Designing an antibody Fv against a winged helix-turn-helix regulator

The target, a winged helix-turn-helix transcriptional regulator from an Erysipelotrichia bacterium: MEYKDLAEFFKALADDSRIKIIAILLNNKEMNQKDLLEHFNISQPTFSYHMKELTKAKMVNVRKVGTAHYYSANMEIFTELNEAILKLKNEQ

The starting antibody Fv: VH: EVKLEESGGGLVQPGGSMKLSCVASGFPFSNYTMNWVRQSPEKGLEWVAEIRNEFFDYGTHYAESVKGRFTISRDDSKSSVYLQMNNLRPEDTGIYYCTRERYSILSYWGQGTLVTVSA VL: DIVLTQSPASLAVSLGQRATISCRASESLDIEGVSALNWFQQKPGQPPKLLIYSASRLASGVPARFSGSGSGTDFSLNIHPMEEDDIAMYFCQQDAELPLTFGGGTKLEIK

Computed backbone of the complex, before any changes:
């Protein structure tokens, strides 16, 4: 993983709402938008912005069912982040 | 380094069966969704099947053309994914690739194994 | 199923020039402001190799002379400057929905 990719992942996590979204999805297999939004006191446009940032960074997956969106966490990204952090710590 | 090595291909008559294997190394296999994709001159690249990781209860999905005939499975203790192919047809002929899904993207592909279904 | 149509089927480009390959989807590939369109390179006797994901994002280790653009239903792969190493088949692929589908491919050659 290049430093540029690592920086993009940390930038996507540099928000308390986005960290909370990830934590909820890691404890749940898949959630629709309605159920996920209930955990927050934010507007729907603000929530949609956060989901766009997480989806762009490939930290969440989304699928459409009619007009509803269902979200899940990409489990493999956390494995890769852990490995990248360990590499920095042990580098050379 | 990530490595995916398919095996089990060969020549089989229509109506026959065959089981493909893919052995993975160089990454924590149990955390990744795995796929089979095939390639033929006539149809090009075709996605065949996926199998998700344990977090998603090893959920599977199949292309309509193979549904009911093919079964994807995995053994995380052996870092292996399998494709059981039954009632084979000439249109199933092609090179079968094992692929690792990364961030929902088919990021790594094996060398492939050739399956020929010929009357 | 989402159909991907590539054009041209074959393209010859002089060394150092620009190669442009198009991919058109039968449905929009945009989900949450991200275009679910990937590009693969396949050299003879080798498996496909990921070049571009999310329409425009360069895969790790891929030279900067490769770039992708587009959104919705219309996408392009651009190679500039063209090098001998770029002689290959190129495929677009969508991951917006199952089944995953691929374009028919574009053969890129040196003029």
């Amino acid at each position: 993983m290049e430093y540029k990719d690592l920086a993009e992942f940390f930038k996507a996590l540099a928000d308390d709402s986005r960290i909370k979204i990830i934590a909820i999805l890691l404890n749940n297999k898949e959630m629709n938008q309605k159920d996920l939004l209930e955990h927050f006191n934010i507007s729907q446009p603000t929530f949609s912005y956060h989901m766009k940032e997480l989806t762009k960074a490939k930290m969440v997956n989304v699928r459409k069912v009619g007009t509803a969106h269902y979200y899940s966490a990409n489990m493999e990204i956390f494995t890769e982040l852990n490995e990248a952090i360990l590499k920095l710590k042990n580098e050379q | 380094e990530v490595k995916l090595e398919e095996s089990g291909g060969g020549l089989v008559q229509p109506g026959g069966s065959m089981k493909l294997s893919c052995v993975a190394s160089g990454f924590p296999f149990s955390n990744y969704t795995m796929n089979w994709v095939r390639q033929s001159p006539e149809k090009g690249l075709e996605w065949v099947a996926e199998i998700r990781n344990e977090f998603f209860d090893y959920g599977t999905h199949y292309a309509e053309s193979v549904k009911g005939r093919f079964t994807i499975s995995r053994d995380d203790s052996k870092s292996s994914v399998y494709l059981q192919m039954n009632n084979l047809r000439p249109e199933d002929t092609g090179i079968y690739y094992c692929t690792r899904e990364r961030y929902s993207i088919l990021s790594y592909w094996g060398q492939g194994t050739l399956v020929t279904v010929s009357a | 199923d989402i159909v991907l149509t590539q054009s041209p089927a074959s393209l010859a480009v002089s060394l150092g020039q620009r190669a442009t390959i198009s991919c058109r989807a039968s449905e929009s590939l945009d989900i949450e402001g991200v275009s679910a369109l990937n590009w693969f390179q396949q050299k003879p006797g080798q498996p496909p190799k990921l070049l571009i994901y999310s329409a425009s994002r360069l895969a790790s280790g891929v030279p900067a002379r490769f770039s992708g653009s587009g959104s919705g239903t219309d996408f392009s792969l651009n190679i500039h400057p063209m090098e001998e190493d770029d002689i290959a088949m190129y495929f677009c692929q969508q991951d917006a929905e199952l089944p995953l589908t691929f374009g028919g491919g574009t053969k890129l050659e040196i003029k």

All structures and binding outcomes here are computed predictions, with no measured affinities behind them. H: and L: mark the binder's heavy and light chains, numbered sequentially rather than by an antibody scheme. Residues without a prefix belong to the target.

The site spans helices and strands. In the starting model, CDR-H1 and CDR-H3 meet the helix carrying E76, T79 and E80, while CDR-H2 lies near L26 and K29. CDR-L1 covers T55 and the strand residues V62, K64, H69 and Y71, and CDR-L2 reaches E8. Each candidate is made from, and compared with, the incumbent, the best design so far.

Q: True or false: with H:L106F, L:I31L and L:A36Q, predicted binding falls below that of the starting design?

A: False; it improves. In CDR-L1, L:L31 keeps the isoleucine's contacts with V62 and K64 and adds H69, while L:Q36 grazes T55 and K58, which alanine did not reach. Position H:106 in CDR-H3 has no lasting contact before or after. No single mutation can take the credit, and all three pass into the new incumbent.

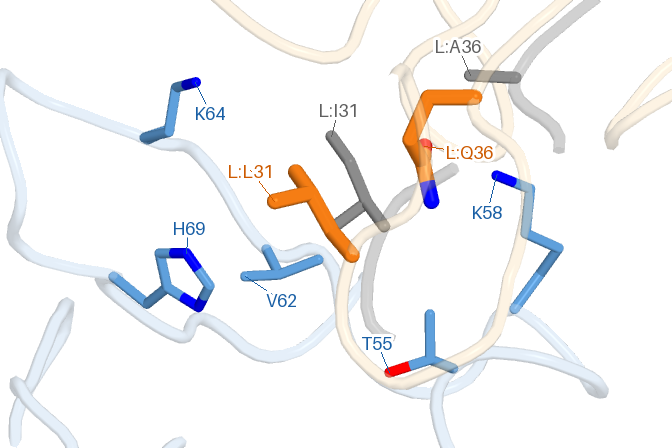
L:I31L and L:A36Q near T55, K58, V62, K64 and H69, with old side chains gray, new ones orange and target residues blue. Here and below, any dashes link polar atoms that lie close in one sampled model; the discussion ignores those that don't recur across predictions.

Q: How is predicted binding affected by L:E32L?

A: Very negatively. The CDR-L1 glutamate rests against V62 and Y71 and hydrogen-bonds to Y71. With leucine, the complex cannot be modelled reliably. Leucine's side chain cannot accept that bond, which probably matters more than any added hydrophobicity.

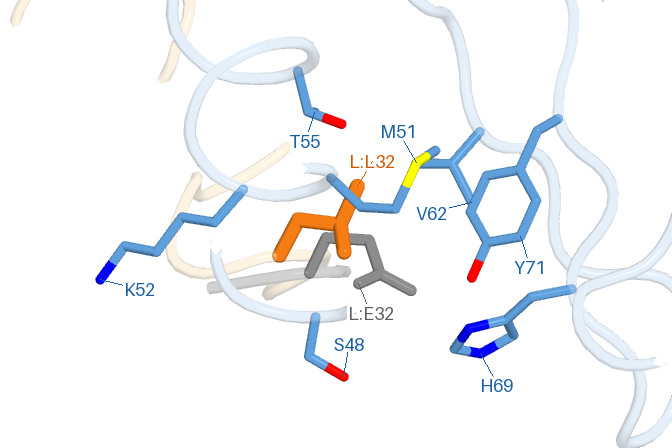
L:E32L laid onto the incumbent's pose, near T55, V62, H69 and Y71.

Q: How would you rate H:T33S for predicted binding?

A: Neutral, most likely. The CDR-H1 threonine has no persistent contact, and serine only brushes E76. Dropping a methyl group while keeping the hydroxyl seems to matter little, and the incumbent stays.

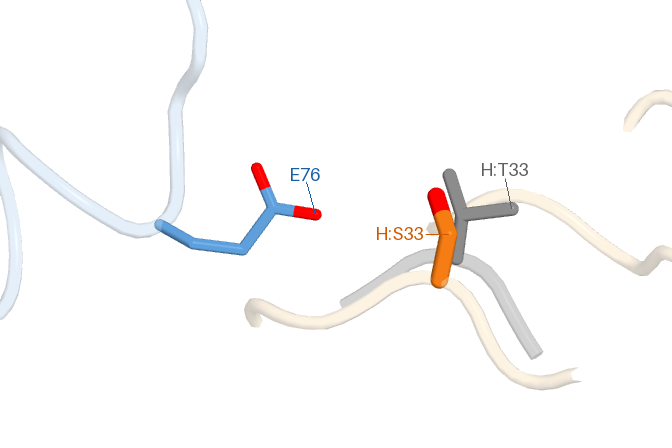
H:T33S beside E76.

Q: Does predicted binding rise after H:R52G, H:F55V and L:E32S?

A: No, it falls steeply, and no dependable pose emerges. In CDR-H2, H:R52 has no regular target contact, but the ring of H:F55 covers L26, K29 and M75, a span valine is unlikely to match. Serine is probably too short to replace L:E32 at V62 and Y71. The blame cannot be divided among the three.

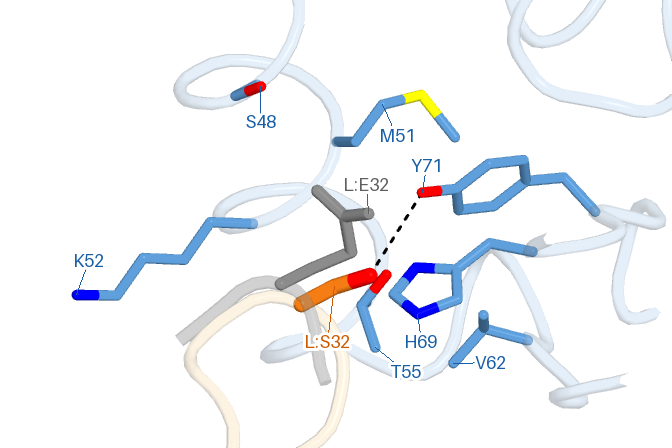
L:E32S near T55, V62, H69 and Y71.

Q: Do H:E101R, H:Y103D and L:E27Q do anything to predicted binding?

A: Yes, they weaken it greatly, leaving the pose uncertain. In the incumbent's CDR-H3, H:E101 skims E76, while H:Y103 lies against F9, K58 and I77 and makes a backbone hydrogen bond to E76. Aspartate would put a small, charged group on that partly hydrophobic patch. Glutamine also removes the charge that pairs L:E27, in CDR-L1, with K64. Any of the mutations could contribute.

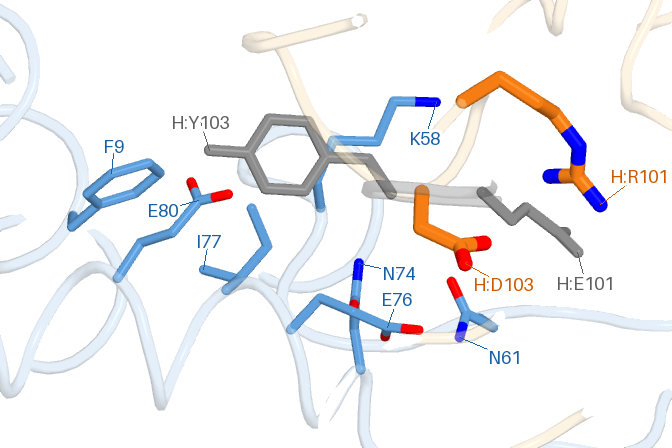
H:Y103D and H:E101R with F9, K58, E76, I77 and E80.

Q: True or false: with L:R57D, the binder is no longer expected to bind as well as the incumbent?

A: True, it is expected to bind less well. The CDR-L2 arginine leans on K56 and hydrogen-bonds to its backbone, whereas aspartate holds no contact, probably because it is short and cannot donate that bond. Elsewhere, H:R102 loses its salt bridge with E80, and H:E101 sits close to the like-charged E76.

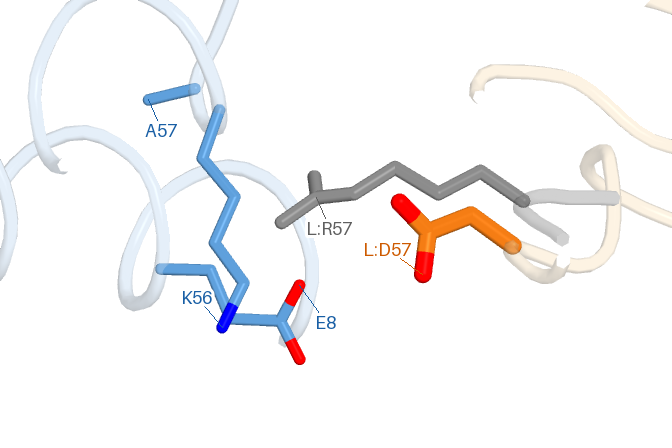
L:R57D near E8, K56 and A57.

Q: How does predicted binding respond to L:L98I?

A: It hardly does. The CDR-L3 leucine makes no sustained contact, and isoleucine just grazes R63. A hydrogen bond appears between L:S60 and E2 without evident benefit. This peripheral position seems to tolerate either isomer, and the incumbent stays.

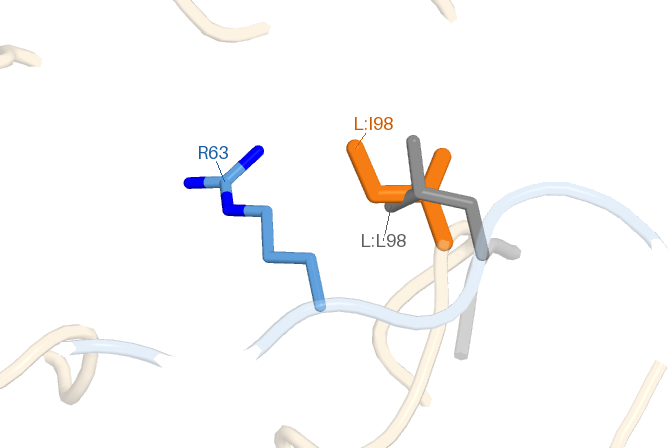
L:L98I beside R63.

Q: How does L:E32I rate for predicted binding?

A: Very harmful, most likely. No trustworthy pose is found for this candidate. Isoleucine, like leucine, cannot reproduce the glutamate's hydrogen bond to Y71, suggesting that the site needs a polar tip despite the nearby V62.

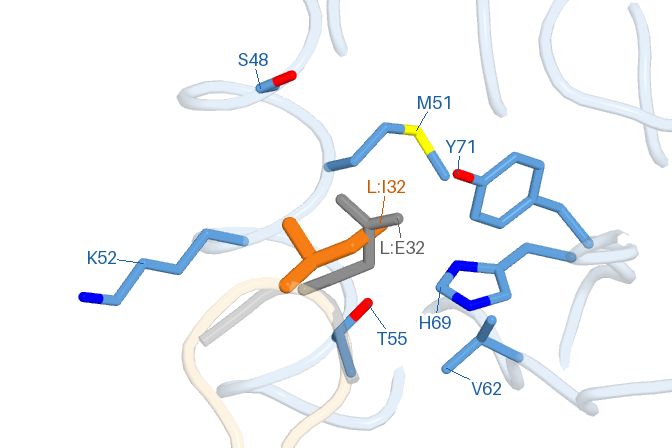
L:E32I laid onto the incumbent's pose, near T55, V62, H69 and Y71.

Q: Does predicted binding rise after L:S54Y?

A: No, it stays flat. The CDR-L2 serine only skims K58, whereas tyrosine settles against it, and neighboring L:Y53 gains a hydrogen bond to the same lysine. These added contacts do not explain the unchanged outcome, and the mutation is not kept.

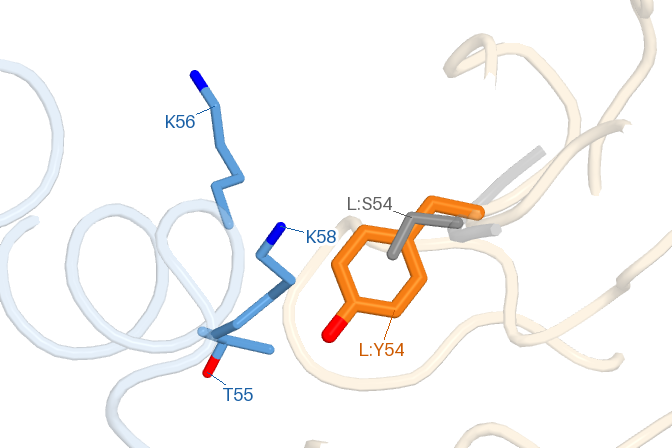
L:S54Y near T55, K56 and K58.

Q: Do H:F56I, L:E27N and L:L31V change predicted binding at all?

A: Yes, they weaken it. In CDR-H2, H:I56 keeps the phenylalanine's contact with S72 but loses K29, as do H:F55 and H:D57. In CDR-L1, L:N27 gives up the salt bridge with K64, and L:V31 retains V62 but not K64 or H69. A new salt bridge between H:R52 and E30 evidently does not compensate. Shorter side chains are a plausible shared cause, though none is tested alone.

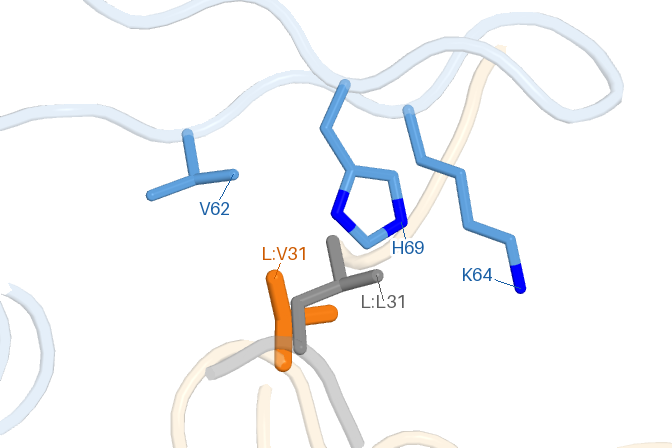
L:L31V near V62, K64 and H69.

Q: True or false: with H:E101M, predicted binding falls short of the incumbent's?

A: False; it is far stronger. The CDR-H3 glutamate grazes E76, while methionine has no lasting target contact, so the likely benefit is removing a negative charge beside another.

The surrounding contacts also change. H:T33 gains a backbone hydrogen bond to E76, H:Y32 trades its hydrogen bond to E80 for close contact with T79 and E80, and H:R102 releases E80. H:Y103 now lies against N61, N74 and E76, while H:I105 meets D5, F9 and K58. This candidate becomes the incumbent.

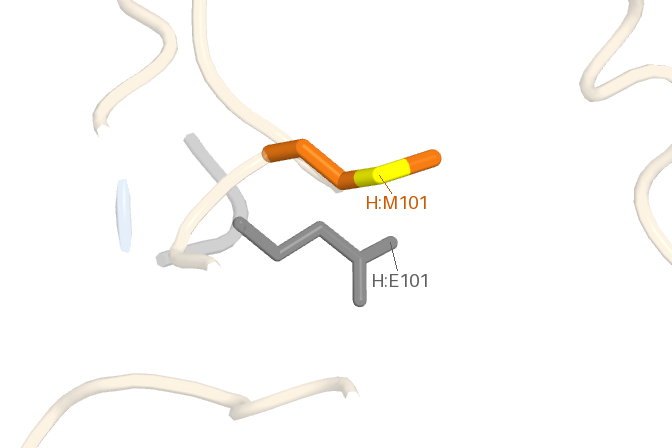
H:E101M with the old binder laid onto the new pose, and no target residue close enough to draw.

Q: How is predicted binding affected by H:Y103K?

A: Very negatively. Tyrosine spreads across N61, N74 and E76. Lysine keeps N61 and makes a backbone hydrogen bond to N74 but loses E76, and H:S104 loses its bond to E80. The broad ring appears to seat CDR-H3 in a way a flexible, charged chain cannot, even near acidic residues.

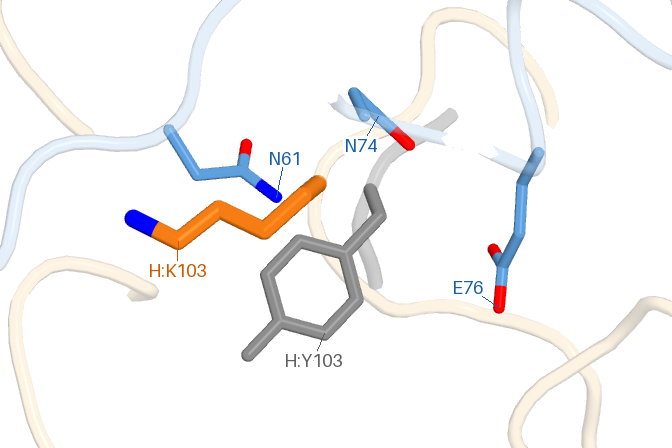
H:Y103K near N61, N74 and E76.

Q: How would you rate H:T33S, H:F56M and H:F106K for predicted binding?

A: Neutral, most likely. H:S33 preserves both of threonine's hydrogen bonds to E76. H:M56 only brushes K29 and S72, where phenylalanine sits firmly against S72, and H:K106 exchanges the ring's contacts with M1 and E80 for a light touch on M1. A new bond from H:N53 to E76 may offset the losses, or these rings may contribute little. The incumbent stays.

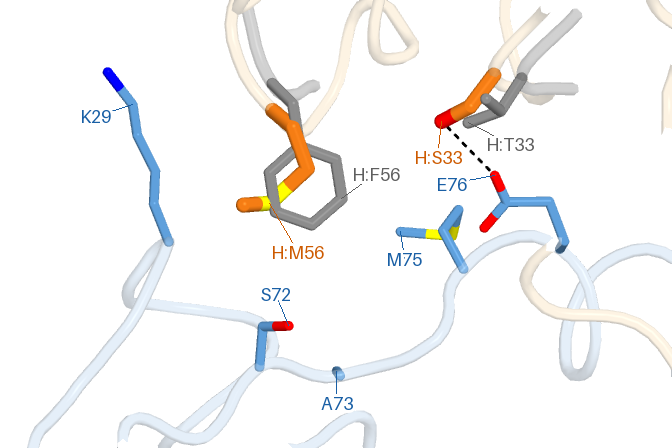
H:F56M and H:T33S with K29, S72, M75 and E76.

Q: Does predicted binding rise after L:E32D?

A: No, it falls. In this incumbent, the glutamate hydrogen-bonds to H69 and Y71 and lies against T55, V62 and Y71. Aspartate keeps both bonds and the Y71 contact but loses T55 and V62. The carboxylate seems to supply only part of what is needed, with glutamate's extra methylene providing the reach.

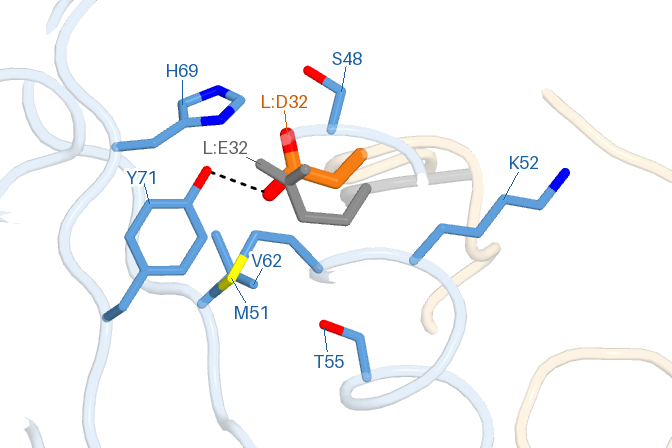
L:E32D near T55, V62, H69 and Y71.

Q: Does H:I105E do anything to predicted binding?

A: Yes, it weakens it sharply. The CDR-H3 isoleucine nestles against D5, F9 and K58, whereas glutamate keeps only a faint contact with K58. H:Y32, H:Y103 and H:F106 each lose a contact too. A carboxylate probably fits poorly between aromatic F9 and acidic D5, despite the nearby lysine.

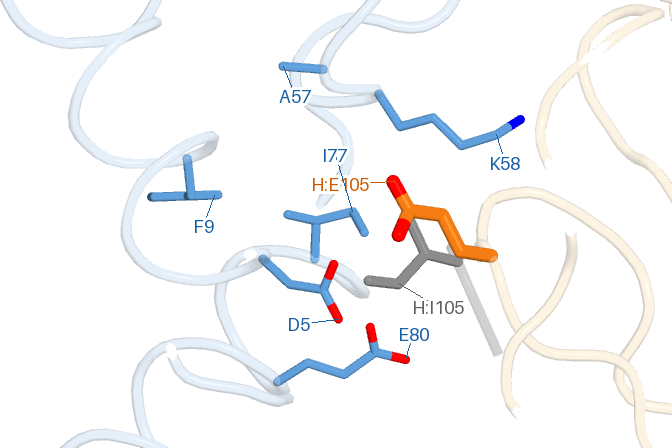
H:I105E with D5, F9, K58, I77 and E80.

Q: True or false: with H:S104T, the binder is no longer predicted to match the incumbent's binding?

A: True, it is predicted to bind less well. Both residues hydrogen-bond from CDR-H3 to E80, and H:F56 even gains a contact with M75, so the contacts do not explain the decline. The extra methyl group might crowd the loop.

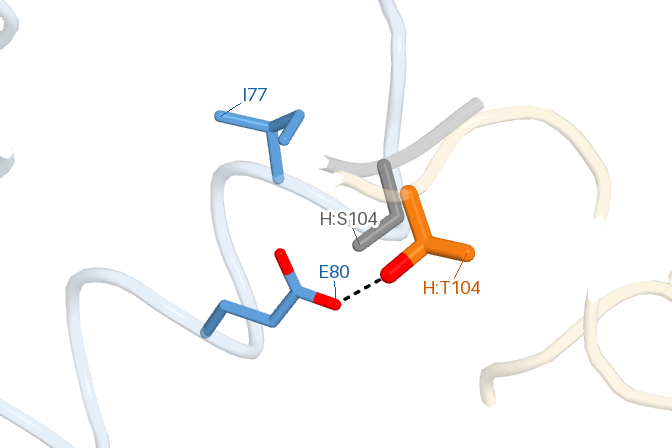
H:S104T beside I77 and E80.

Q: How is predicted binding affected by H:N31Y, H:S104T and L:S54T?

A: Very negatively. In CDR-H1, H:Y31 rests on T79 as asparagine does. H:T104 keeps the bond to E80, and L:T54 brushes K56 as well as K58. L:L31 loses K64, but that hardly accounts for so large a drop. H:S104T is unfavorable alone, and the other two may add to its cost.

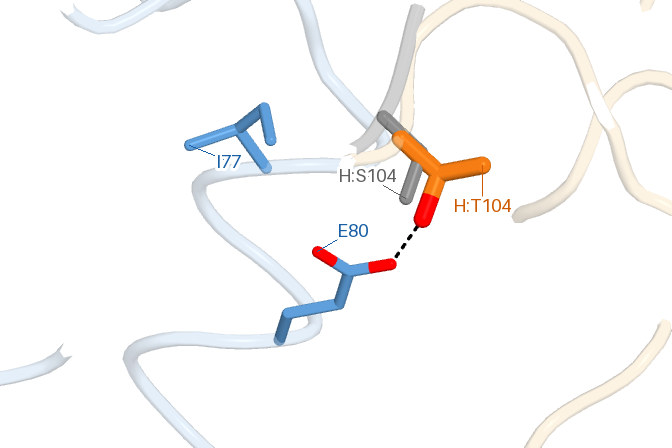
H:S104T with neighboring I77 and E80.

Q: How do L:G33E, L:S54Y and L:L58I rate for predicted binding?

A: Harmful, most likely. In CDR-L1, L:E33 turns glycine's slight contact with K52 into a salt bridge. L:Y54 goes beyond serine's light touch on K58, resting against K56 and K58 and hydrogen-bonding to the T55 backbone. Position L:58 in CDR-L2 has no stable contact either way. These gains leave the decline unexplained. Since L:S54Y was neutral on an earlier incumbent, losing glycine's backbone freedom is one untested possibility.

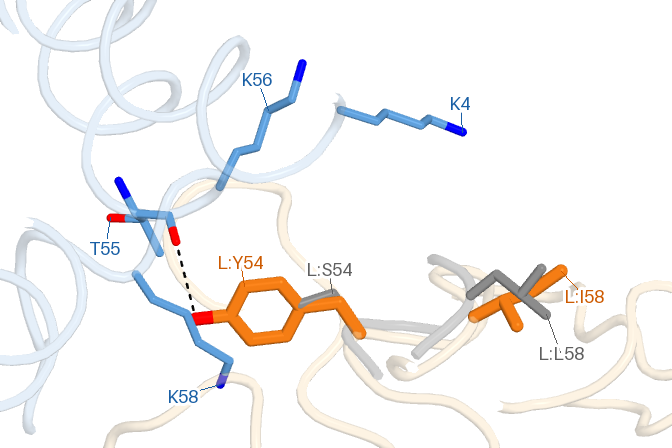
L:S54Y and L:L58I with K4, T55, K56 and K58.

The best design overall carries H:E101M, H:L106F, L:I31L and L:A36Q. It is predicted to bind far better than the start, with moderate confidence in its modelled interface.

Its sequence: VH: EVKLEESGGGLVQPGGSMKLSCVASGFPFSNYTMNWVRQSPEKGLEWVAEIRNEFFDYGTHYAESVKGRFTISRDDSKSSVYLQMNNLRPEDTGIYYCTRMRYSIFSYWGQGTLVTVSA VL: DIVLTQSPASLAVSLGQRATISCRASESLDLEGVSQLNWFQQKPGQPPKLLIYSASRLASGVPARFSGSGSGTDFSLNIHPMEEDDIAMYFCQQDAELPLTFGGGTKLEIK

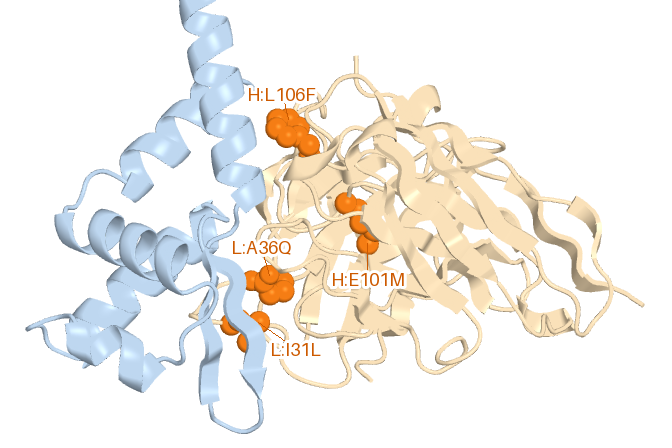
The whole final complex, with the target pale blue, the binder pale orange and side chains that differ from the start as orange spheres.

For this target, the predictions favor glutamate at L:32, long enough to lie against T55 and V62 while hydrogen-bonding to H69 and Y71. In CDR-H3, they favor uncharged methionine at H:101, an aromatic ring at H:103 across N61, N74 and E76, a small serine at H:104 bonding to E80, and a hydrophobic side chain at H:105 against F9. Arginine is preferred over aspartate at L:57, where it pairs with E8 in the final model.

H:F55 against L26 and M75, L:L31 against V62 and K64, and the salt bridges from H:D57 to K29 and H:R100 to E80 also support the modelled interface, though none is tested alone. Position H:33 accepts either small hydroxyl side chain, and L:98 accepts leucine or isoleucine.

The predictions argue against an acid at H:101 beside E76, charged replacements at H:103 or H:105, threonine at H:104, and shorter or purely hydrophobic residues at L:32. Extra contacts around K52, K56 and K58 bring no predicted gain in these candidates, while the largest improvement comes from removing an apparently ill-placed charge.